Walking through a nanobody design against a Campylobacter DUF4375 protein

The nanobody covers a surface of the target, a DUF4375 domain-containing protein from Campylobacter, made of several helices and a glycine-rich loop. Aromatic side chains stand out from one helix, with acidic residues to one side and lysines to the other. All structures and binding effects described here come from computation rather than measurement.

Target sequence: MTDLKIEKNFLPWIYYWIKEASDIKQQKMHWLNEDNIDGGVSSYVELMCSLFDDLNFDDFVENTVSTLGFSDELINSLHDFRDELRNYIAEDDNDDEAIIKDPNWQIVVKKAQNVIVTWNKYKQVSKNNQNLQ

Starting nanobody sequence: QVQLQESGGGLVQPGGSLRLSCAASGDILGPPAAGWYRQAPGHQRELVAVKIGLSSTKYTESVKGRFTISRDNARKMVYLQMNSLKPEDTAVYYCNADVILDSDVGYEVKNYWGQGTQVTVSS

Folding the sequences together gives this model.
């Protein structure tokens, strides 16, 4: 993890972008401007650049995540999502509508959903362990 | 609670300048995406400018070269510098941001609108 990203609360920003990847409705709103009640603007390219260029997500998954005290389940879900996201091939990475409709993209979405569920479970378990004294 | 509060609107002559500010309050983790929208009477709300992630900035075509969005994450502020103002810029300007909350159930991503600030460009 880069020093800048650690000092800027990097972890919540990783969560933010994985949450976008997990949520087809949000993608339709922000990538396609469909029923966009919250005014957000994003795209497949913004998601990929934010995770891999801005936040150095490969390094996070390969090196940093093992230092954070995360459960094995959460670590594994992050690896699975990163691998699926990297293996996805968009025919045109500027055609957000085609990406959202691609069944292979839906596999990435499901992996992202599993990260979010597992991350939330991890935080709940950590809270419960504080209470077991 | 998180609140977004705009300030800096007002009445200005054509060719003038204004700086809008949007302050985020509450116990939040910096906004990964934040921007400005405007709505004139009888028109739909339109995007003016947005910052996305660390470096991406987008502007609607009619304001390029005249407006500048900036963000100060330490102060939880988003700004819109509006130069060379024209009567067609007259509108209510709204701040919008995605905000990350650290709650008992994990991180939550929530979207907030400000209340709006009036900008009027008239001679």
């Amino acid at each position: 993890m880069t020093d800048l990203k650690i000092e800027k609360n990097f972890l919540p920003w990783i969560y933010y972008w994985i949450k976008e990847a997990s949520d087809i409705k949000q993608q339709k709103m922000h990538w396609l401007n469909e029923d966009n009640i919250d005014g957000g603007v994003s795209s497949y390219v913004e998601l990929m650049c934010s995770l891999f260029d801005d936040l150095n997500f490969d390094d996070f998954v390969e090196n940093t995540v093992s230092t954070l005290g995360f459960s094995d389940e959460l670590i594994n879900s992050l690896h699975d999502f990163r691998d699926e996201l990297r293996n996805y091939i968009a025919e045109d990475d500027n055609d957000d509508e085609a990406i959202i409709k691609d069944p292979n993209w839906q596999i990435v979405v499901k992996k992202a959903q599993n990260v979010i569920v597992t991350w939330n479970k991890y935080k709940q378990v950590s809270k419960n362990n504080q209470n077991l004294q | 609670q998180v609140q977004l509060q705009e300030s800096g609107g007002g009445l200005v002559q054509p060719g003038g300048s204004l700086r809008l500010s949007c302050a985020a309050s509450g116990d939040i983790l910096g906004p990964p995406a934040a921007g400005w929208y405007r709505q004139a009477p009888g028109h739909q709300r339109e995007l003016v400018a947005v910052k996305i992630g660390l470096s991406s900035t987008k502007y609607t075509e009619s304001v390029k070269g005249r407006f500048t969005i900036s963000r100060d994450n330490a102060r939880k502020m988003v700004y819109l510098q509006m130069n060379s103002l024209k009567p067609e810029d007259t509108a209510v300007y709204y701040c919008n941001a995605d905000v990350i909350l650290d709650s008992d159930v994990g991180y939550e991503v929530k979207n907030y609108w400000g209340q709006g600030t009036q900008v009027t460009v008239s001679s």

Residues are numbered sequentially along each chain, rather than by an antibody scheme. At the start, the binder's CDR1 and CDR3 loops lie against the target's Pro12, Trp13 and Tyr16. CDR2 reaches target Trp17, Val41, Glu46 and Asp54, while the base of CDR3 and nearby framework meet the target loop around Asp38. Each candidate is made by mutating the best design so far and is compared with it.

The first candidate, Asn111Leu in CDR3, is predicted to bind more weakly. Asparagine both rests against the target's Asp38 and hydrogen bonds to its backbone, whereas leucine can only rest there. Binder Trp113 also loses its contact with target Gly39. A purely hydrocarbon side chain is probably a poor match for this polar spot, and the starting design stays.

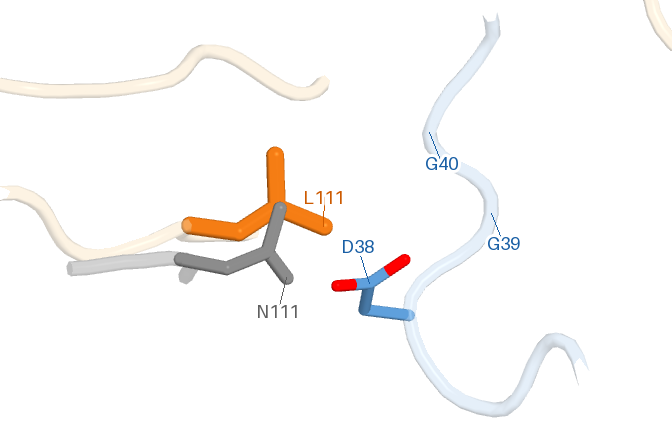
Asn111Leu beside target Asp38, Gly39 and Gly40, with the old side chain in gray, the new one in orange and target residues in blue. Each close-up shows one of several predicted models, with close polar atoms joined by dashes; the discussion ignores those that don't recur across predictions.

With Gly30Lys + Asn96Phe + Asn111Gly, the modelled interaction gets much weaker. In CDR1, Lys30 gains packing and a backbone hydrogen bond with target Trp13, but binder Pro32 loses contact with that ring. In CDR3, both asparagines give up their hydrogen bonds to the backbone of target Asp38: Phe96 lies against target Gly39, and Gly111 hardly reaches the loop. Losing these polar anchors is a plausible cause, though the mutations cannot be judged separately.

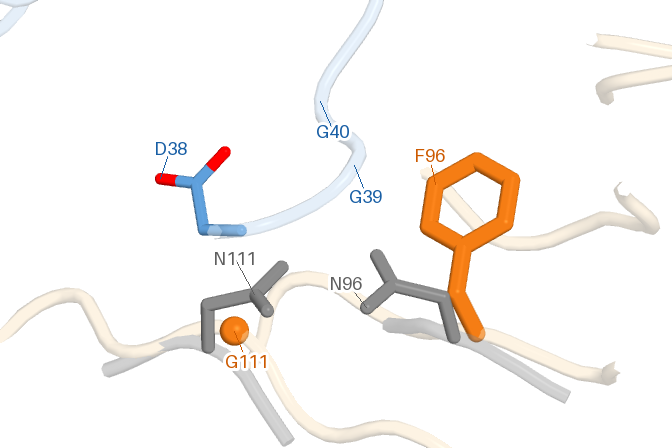
Asn96Phe and Asn111Gly with target Asp38, Gly39 and Gly40.

Asp104Gly + Tyr107Trp + Asn111Tyr, all in CDR3, leaves predicted binding about the same. The larger rings reach further, Trp107 to target Leu11 and Tyr111 to target His30. In exchange, the hydrogen bonds from these positions to target Tyr15 and Asp38 disappear, as do the salt bridges from binder Asp104 and Asp102 to target Lys127 and Lys123. Gains and losses may cancel, and nothing is carried forward.

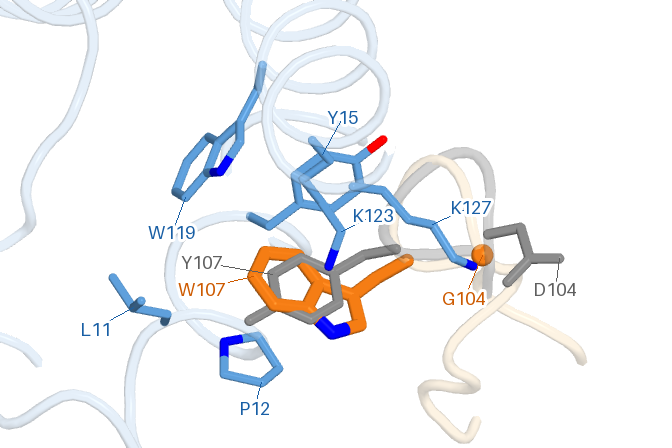
Tyr107Trp and Asp104Gly with target Leu11, Pro12, Tyr15, Trp119, Lys123 and Lys127.

For Ser56Arg + Asp102Gln + Gly106Asn, the modelled interaction is essentially unchanged. In CDR2, Ser56 hydrogen bonds to target Glu46, while the longer, positive arginine forms salt bridges with target Glu46 and Asp54 and a hydrogen bond with Ser50. In CDR3, neutral Gln102 gives up the salt bridge to target Lys123, and Asn106 only grazes the surface. Exposed charge pairs compete with water, which may be why rearranging them achieves little. The starting design remains the best so far.

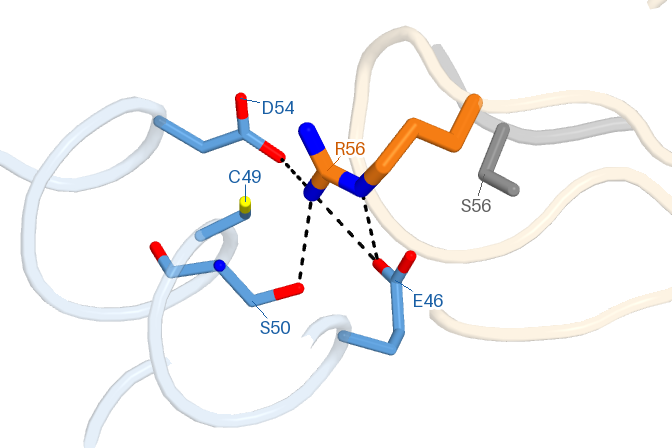
Ser56Arg with target Glu46, Cys49, Ser50 and Asp54.

Asp98Ser, in CDR3, is predicted to bind more tightly. The aspartate hydrogen bonds to target Tyr16 but also places a negative charge near the target's negative Asp38. Serine lacks that bond in this model yet still sits against the ring, and binder Asn96 gains contact with target Gly39. Relief of charge repulsion probably outweighs the lost bond. This becomes the best design so far.

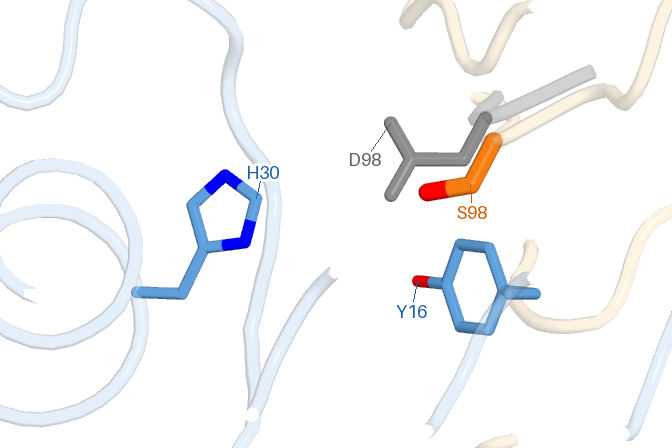
Asp98Ser with target Tyr16 and His30.

Lys58Arg, in CDR2, makes the modelled interaction stronger. Either residue forms a salt bridge with target Glu46, but arginine also lies against target Val41 and hydrogen bonds to the backbone of Ser42. Its broad, flat guanidinium group can serve several partners at once, which likely explains the gain. Nearby, binder Ile52 and Ser56 add packing against target Ser42 and Glu46, respectively. Arg58 is carried forward alongside Ser98.

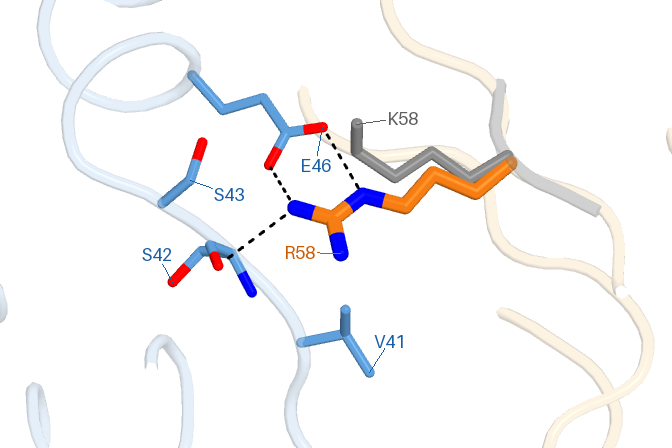
Lys58Arg with target Val41, Ser42, Ser43 and Glu46.

The candidate Pro32Gly + Ile52Leu + Ser56Asn is predicted to bind far more weakly, and its placement on the target is too uncertain for new contacts to be read. Before mutation, Pro32 in CDR1 rests on target Trp13 and Tyr16, while in CDR2 Ile52 fits against target Trp17, Val41, Ser42 and Glu46, and Ser56 hydrogen bonds to Glu46. Glycine may loosen CDR1 and leucine's different branching may spoil the fit, but no single mutation can be blamed.

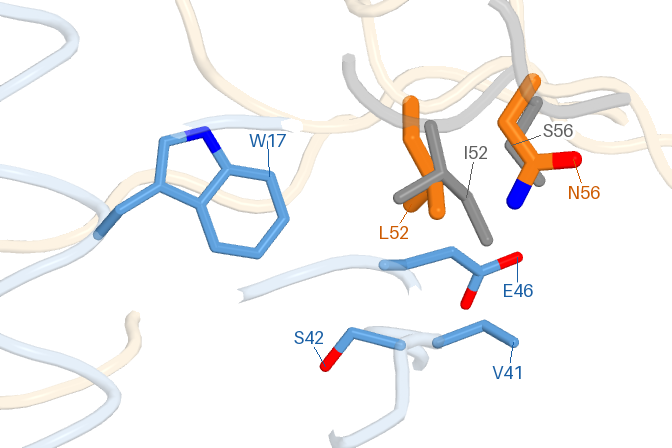
Ile52Leu and Ser56Asn, laid onto the earlier design's pose, with target Trp17, Val41, Ser42 and Glu46.

The modelled interaction gets weaker with Asn96Tyr. Tyrosine trades asparagine's hydrogen bond to the backbone of target Asp38 for one to Gly40, and lies across target Gly39 and Gly40. Elsewhere, the binder's framework loses the contact of Leu47 with target Val41 and the hydrogen bond of Trp113 to target Ile37. The ring may be too bulky to let its neighbours settle against the loop, so Asn96 stays.

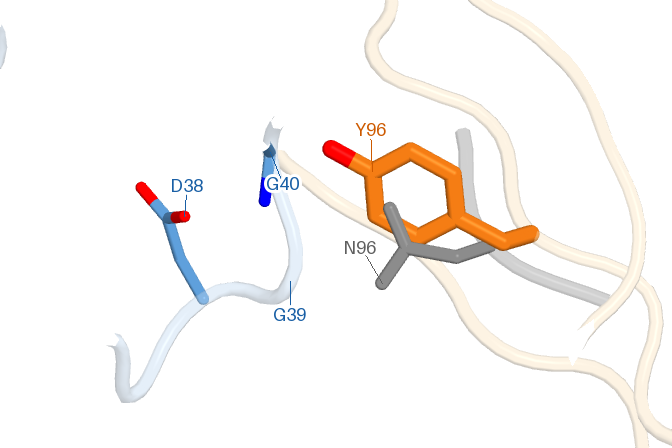
Asn96Tyr with target Asp38, Gly39 and Gly40.

Pro31Met + Ala33Ile + Asn111His is predicted to bind more tightly. In CDR1, Met31 only brushes target Trp13, as proline does, but Ile33 reaches the rings of target Tyr16 and Trp17, where alanine makes almost no contact. His111 keeps the packing against target Asp38 and adds a hydrogen bond to target Gln26. Other contacts shift too, with binder Ser55 gaining a backbone hydrogen bond to target Asp54 and binder Gly30 losing one to Trp13. Fuller hydrophobic packing and the new polar partners could each contribute. The three mutations enter the best design so far together.

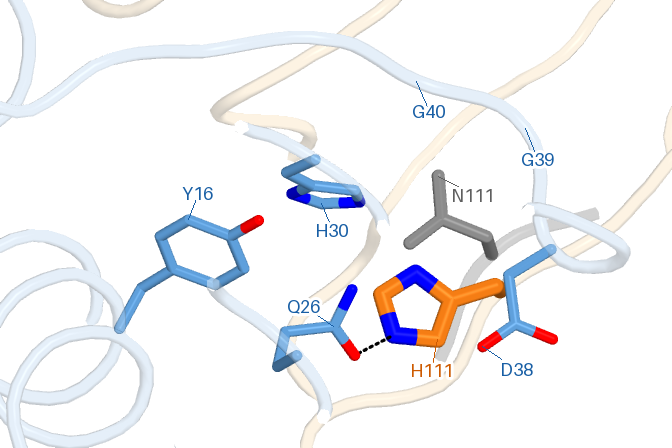
Asn111His with target Tyr16, Gln26, His30, Asp38, Gly39 and Gly40.

Gly53Ile, in CDR2, makes the modelled interaction much weaker. Glycine sits lightly among target Trp13, Trp17, Ser50 and Asp54. Isoleucine presses on Trp13, but binder Leu54 then loses target Phe10 and Trp13, and binder Ser55 loses a hydrogen bond to target Asp54. There seems to be little room here, so an added side chain displaces its neighbours.

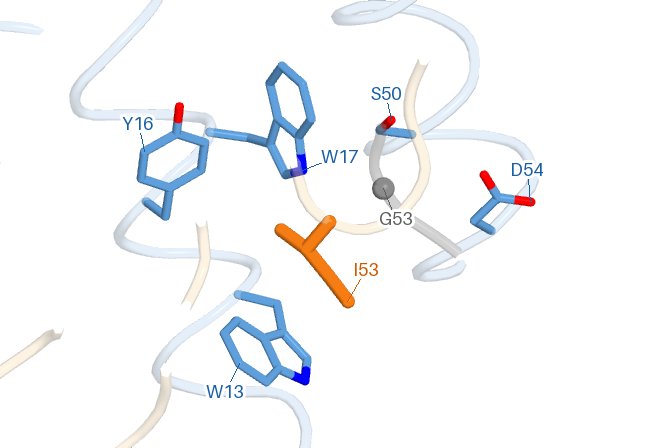
Gly53Ile with target Trp13, Tyr16, Trp17, Ser50 and Asp54.

Ile100Trp, in CDR3, is predicted to bind far more weakly. Tryptophan touches the same target residues as isoleucine, Pro12, Trp13 and Tyr16, so its own contacts do not explain the drop. Further away, binder Ile33 loses target Trp17 and binder Val50 loses target Val41, suggesting that the large ring props the surfaces apart. Ile100 is retained.

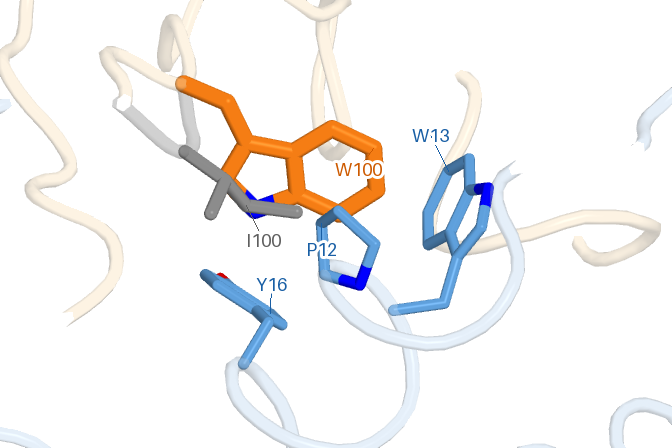
Ile100Trp with target Pro12, Trp13 and Tyr16.

With Ile52Val + Gly53Ser + Ile100Arg, the modelled interaction becomes much weaker, and the binder shifts on the target. Val52 meets target Cys49 instead of the Trp17 and Val41 patch, and Ser53 lies against target Asp54. Arg100 hydrogen bonds to the backbone of target Lys8 but leaves target Tyr16, as do binder Pro32 and Ile33. The new contacts apparently cannot replace the original hydrophobic fit, though each mutation's share is unknown.

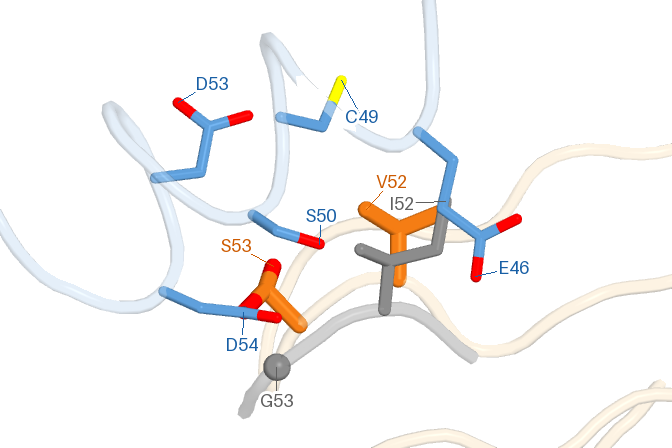
Ile52Val and Gly53Ser, with the old binder laid onto the new pose, beside target Glu46, Cys49, Ser50, Asp53 and Asp54.

Asp104Gln makes no real difference to predicted binding. In the best design so far, this CDR3 aspartate only skims target Gln124 and Lys127, and glutamine likewise just grazes Lys127. The charge at this peripheral position appears dispensable, and the mutation is not kept.

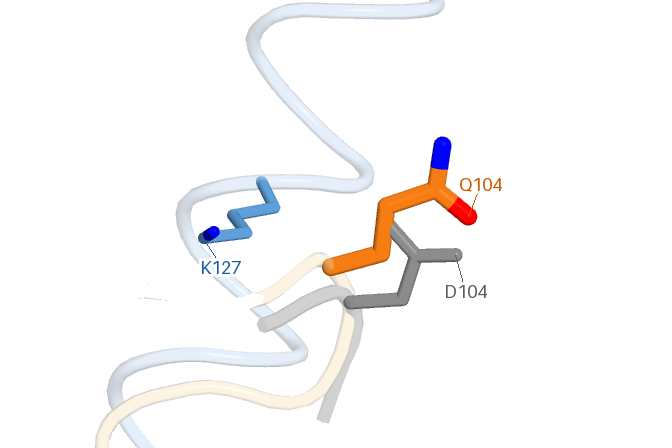
Asp104Gln with target Lys127.

Ile52Pro is predicted to bind much more weakly. Proline keeps contact with target Glu46 but loses Trp17, Val41 and Ser42. Binder Ser56 also loses its hydrogen bond to Glu46, and binder Ile100 comes away from target Trp13. Besides covering less surface, proline constrains the backbone and may distort CDR2.

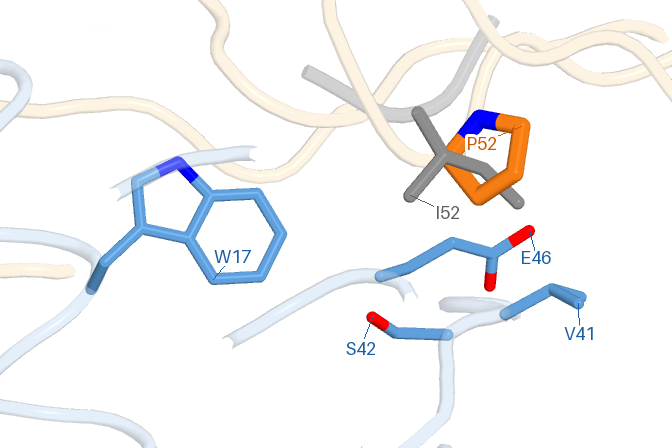
Ile52Pro with target Trp17, Val41, Ser42 and Glu46.

Ile52Ser makes the modelled interaction weaker. Serine hydrogen bonds to the backbone of target Val41 but gives up all of isoleucine's packing, and binder Ser55 loses its backbone hydrogen bond to target Asp54. A small polar group seems unable to make up for leaving Trp17 and Val41 less covered, so Ile52 stays.

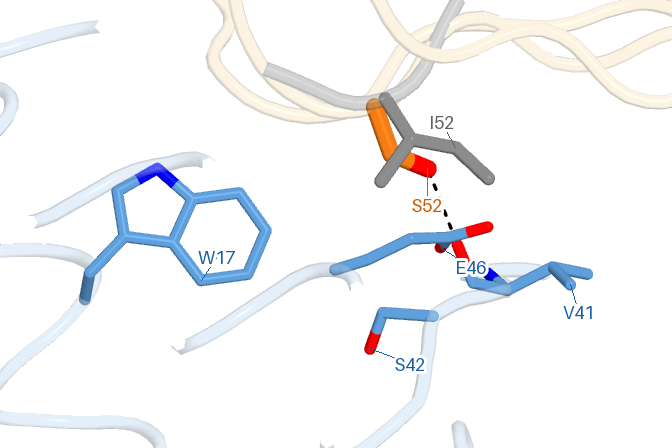
Ile52Ser with target Trp17, Val41, Ser42 and Glu46.

The best design overall carries Pro31Met + Ala33Ile + Lys58Arg + Asp98Ser + Asn111His. It is predicted to bind far more tightly than the starting design, and its interface is modelled with confidence.

Final nanobody sequence: QVQLQESGGGLVQPGGSLRLSCAASGDILGMPIAGWYRQAPGHQRELVAVKIGLSSTRYTESVKGRFTISRDNARKMVYLQMNSLKPEDTAVYYCNASVILDSDVGYEVKHYWGQGTQVTVSS

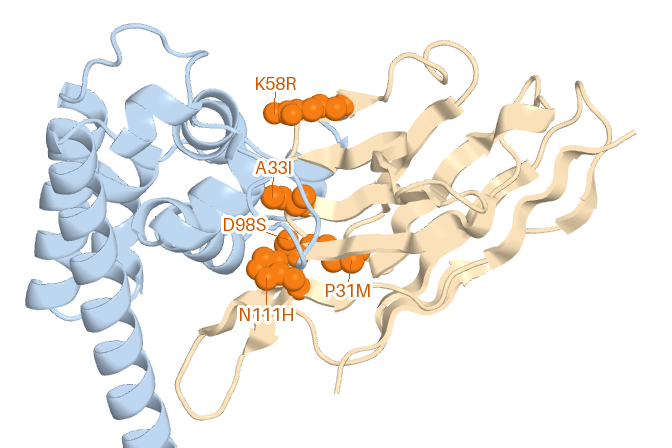
The whole final complex, with the target in pale blue, the binder in pale orange and side chains that differ from the start as orange spheres.

Against this target, the predictions favor close-fitting, medium-sized hydrophobic side chains over the target's Pro12, Trp13, Tyr16, Trp17 and Val41. Binder Ile52 and Ile100 have the clearest support, with Pro32 and Ile33 covering the same patch. Binder position 53 is best left as glycine. Near the target's Asp38 loop, the models favor Asn96, a small uncharged residue at 98 and a side chain able to hydrogen bond at 111, while Arg58 suits the target's Glu46 and neighbouring backbone. Charges at the CDR3 tip seem to matter less. The things to avoid are a negative charge at binder position 98, bulk at 53, 96 or 100, leucine at 111, and shrinking the side chain at 52.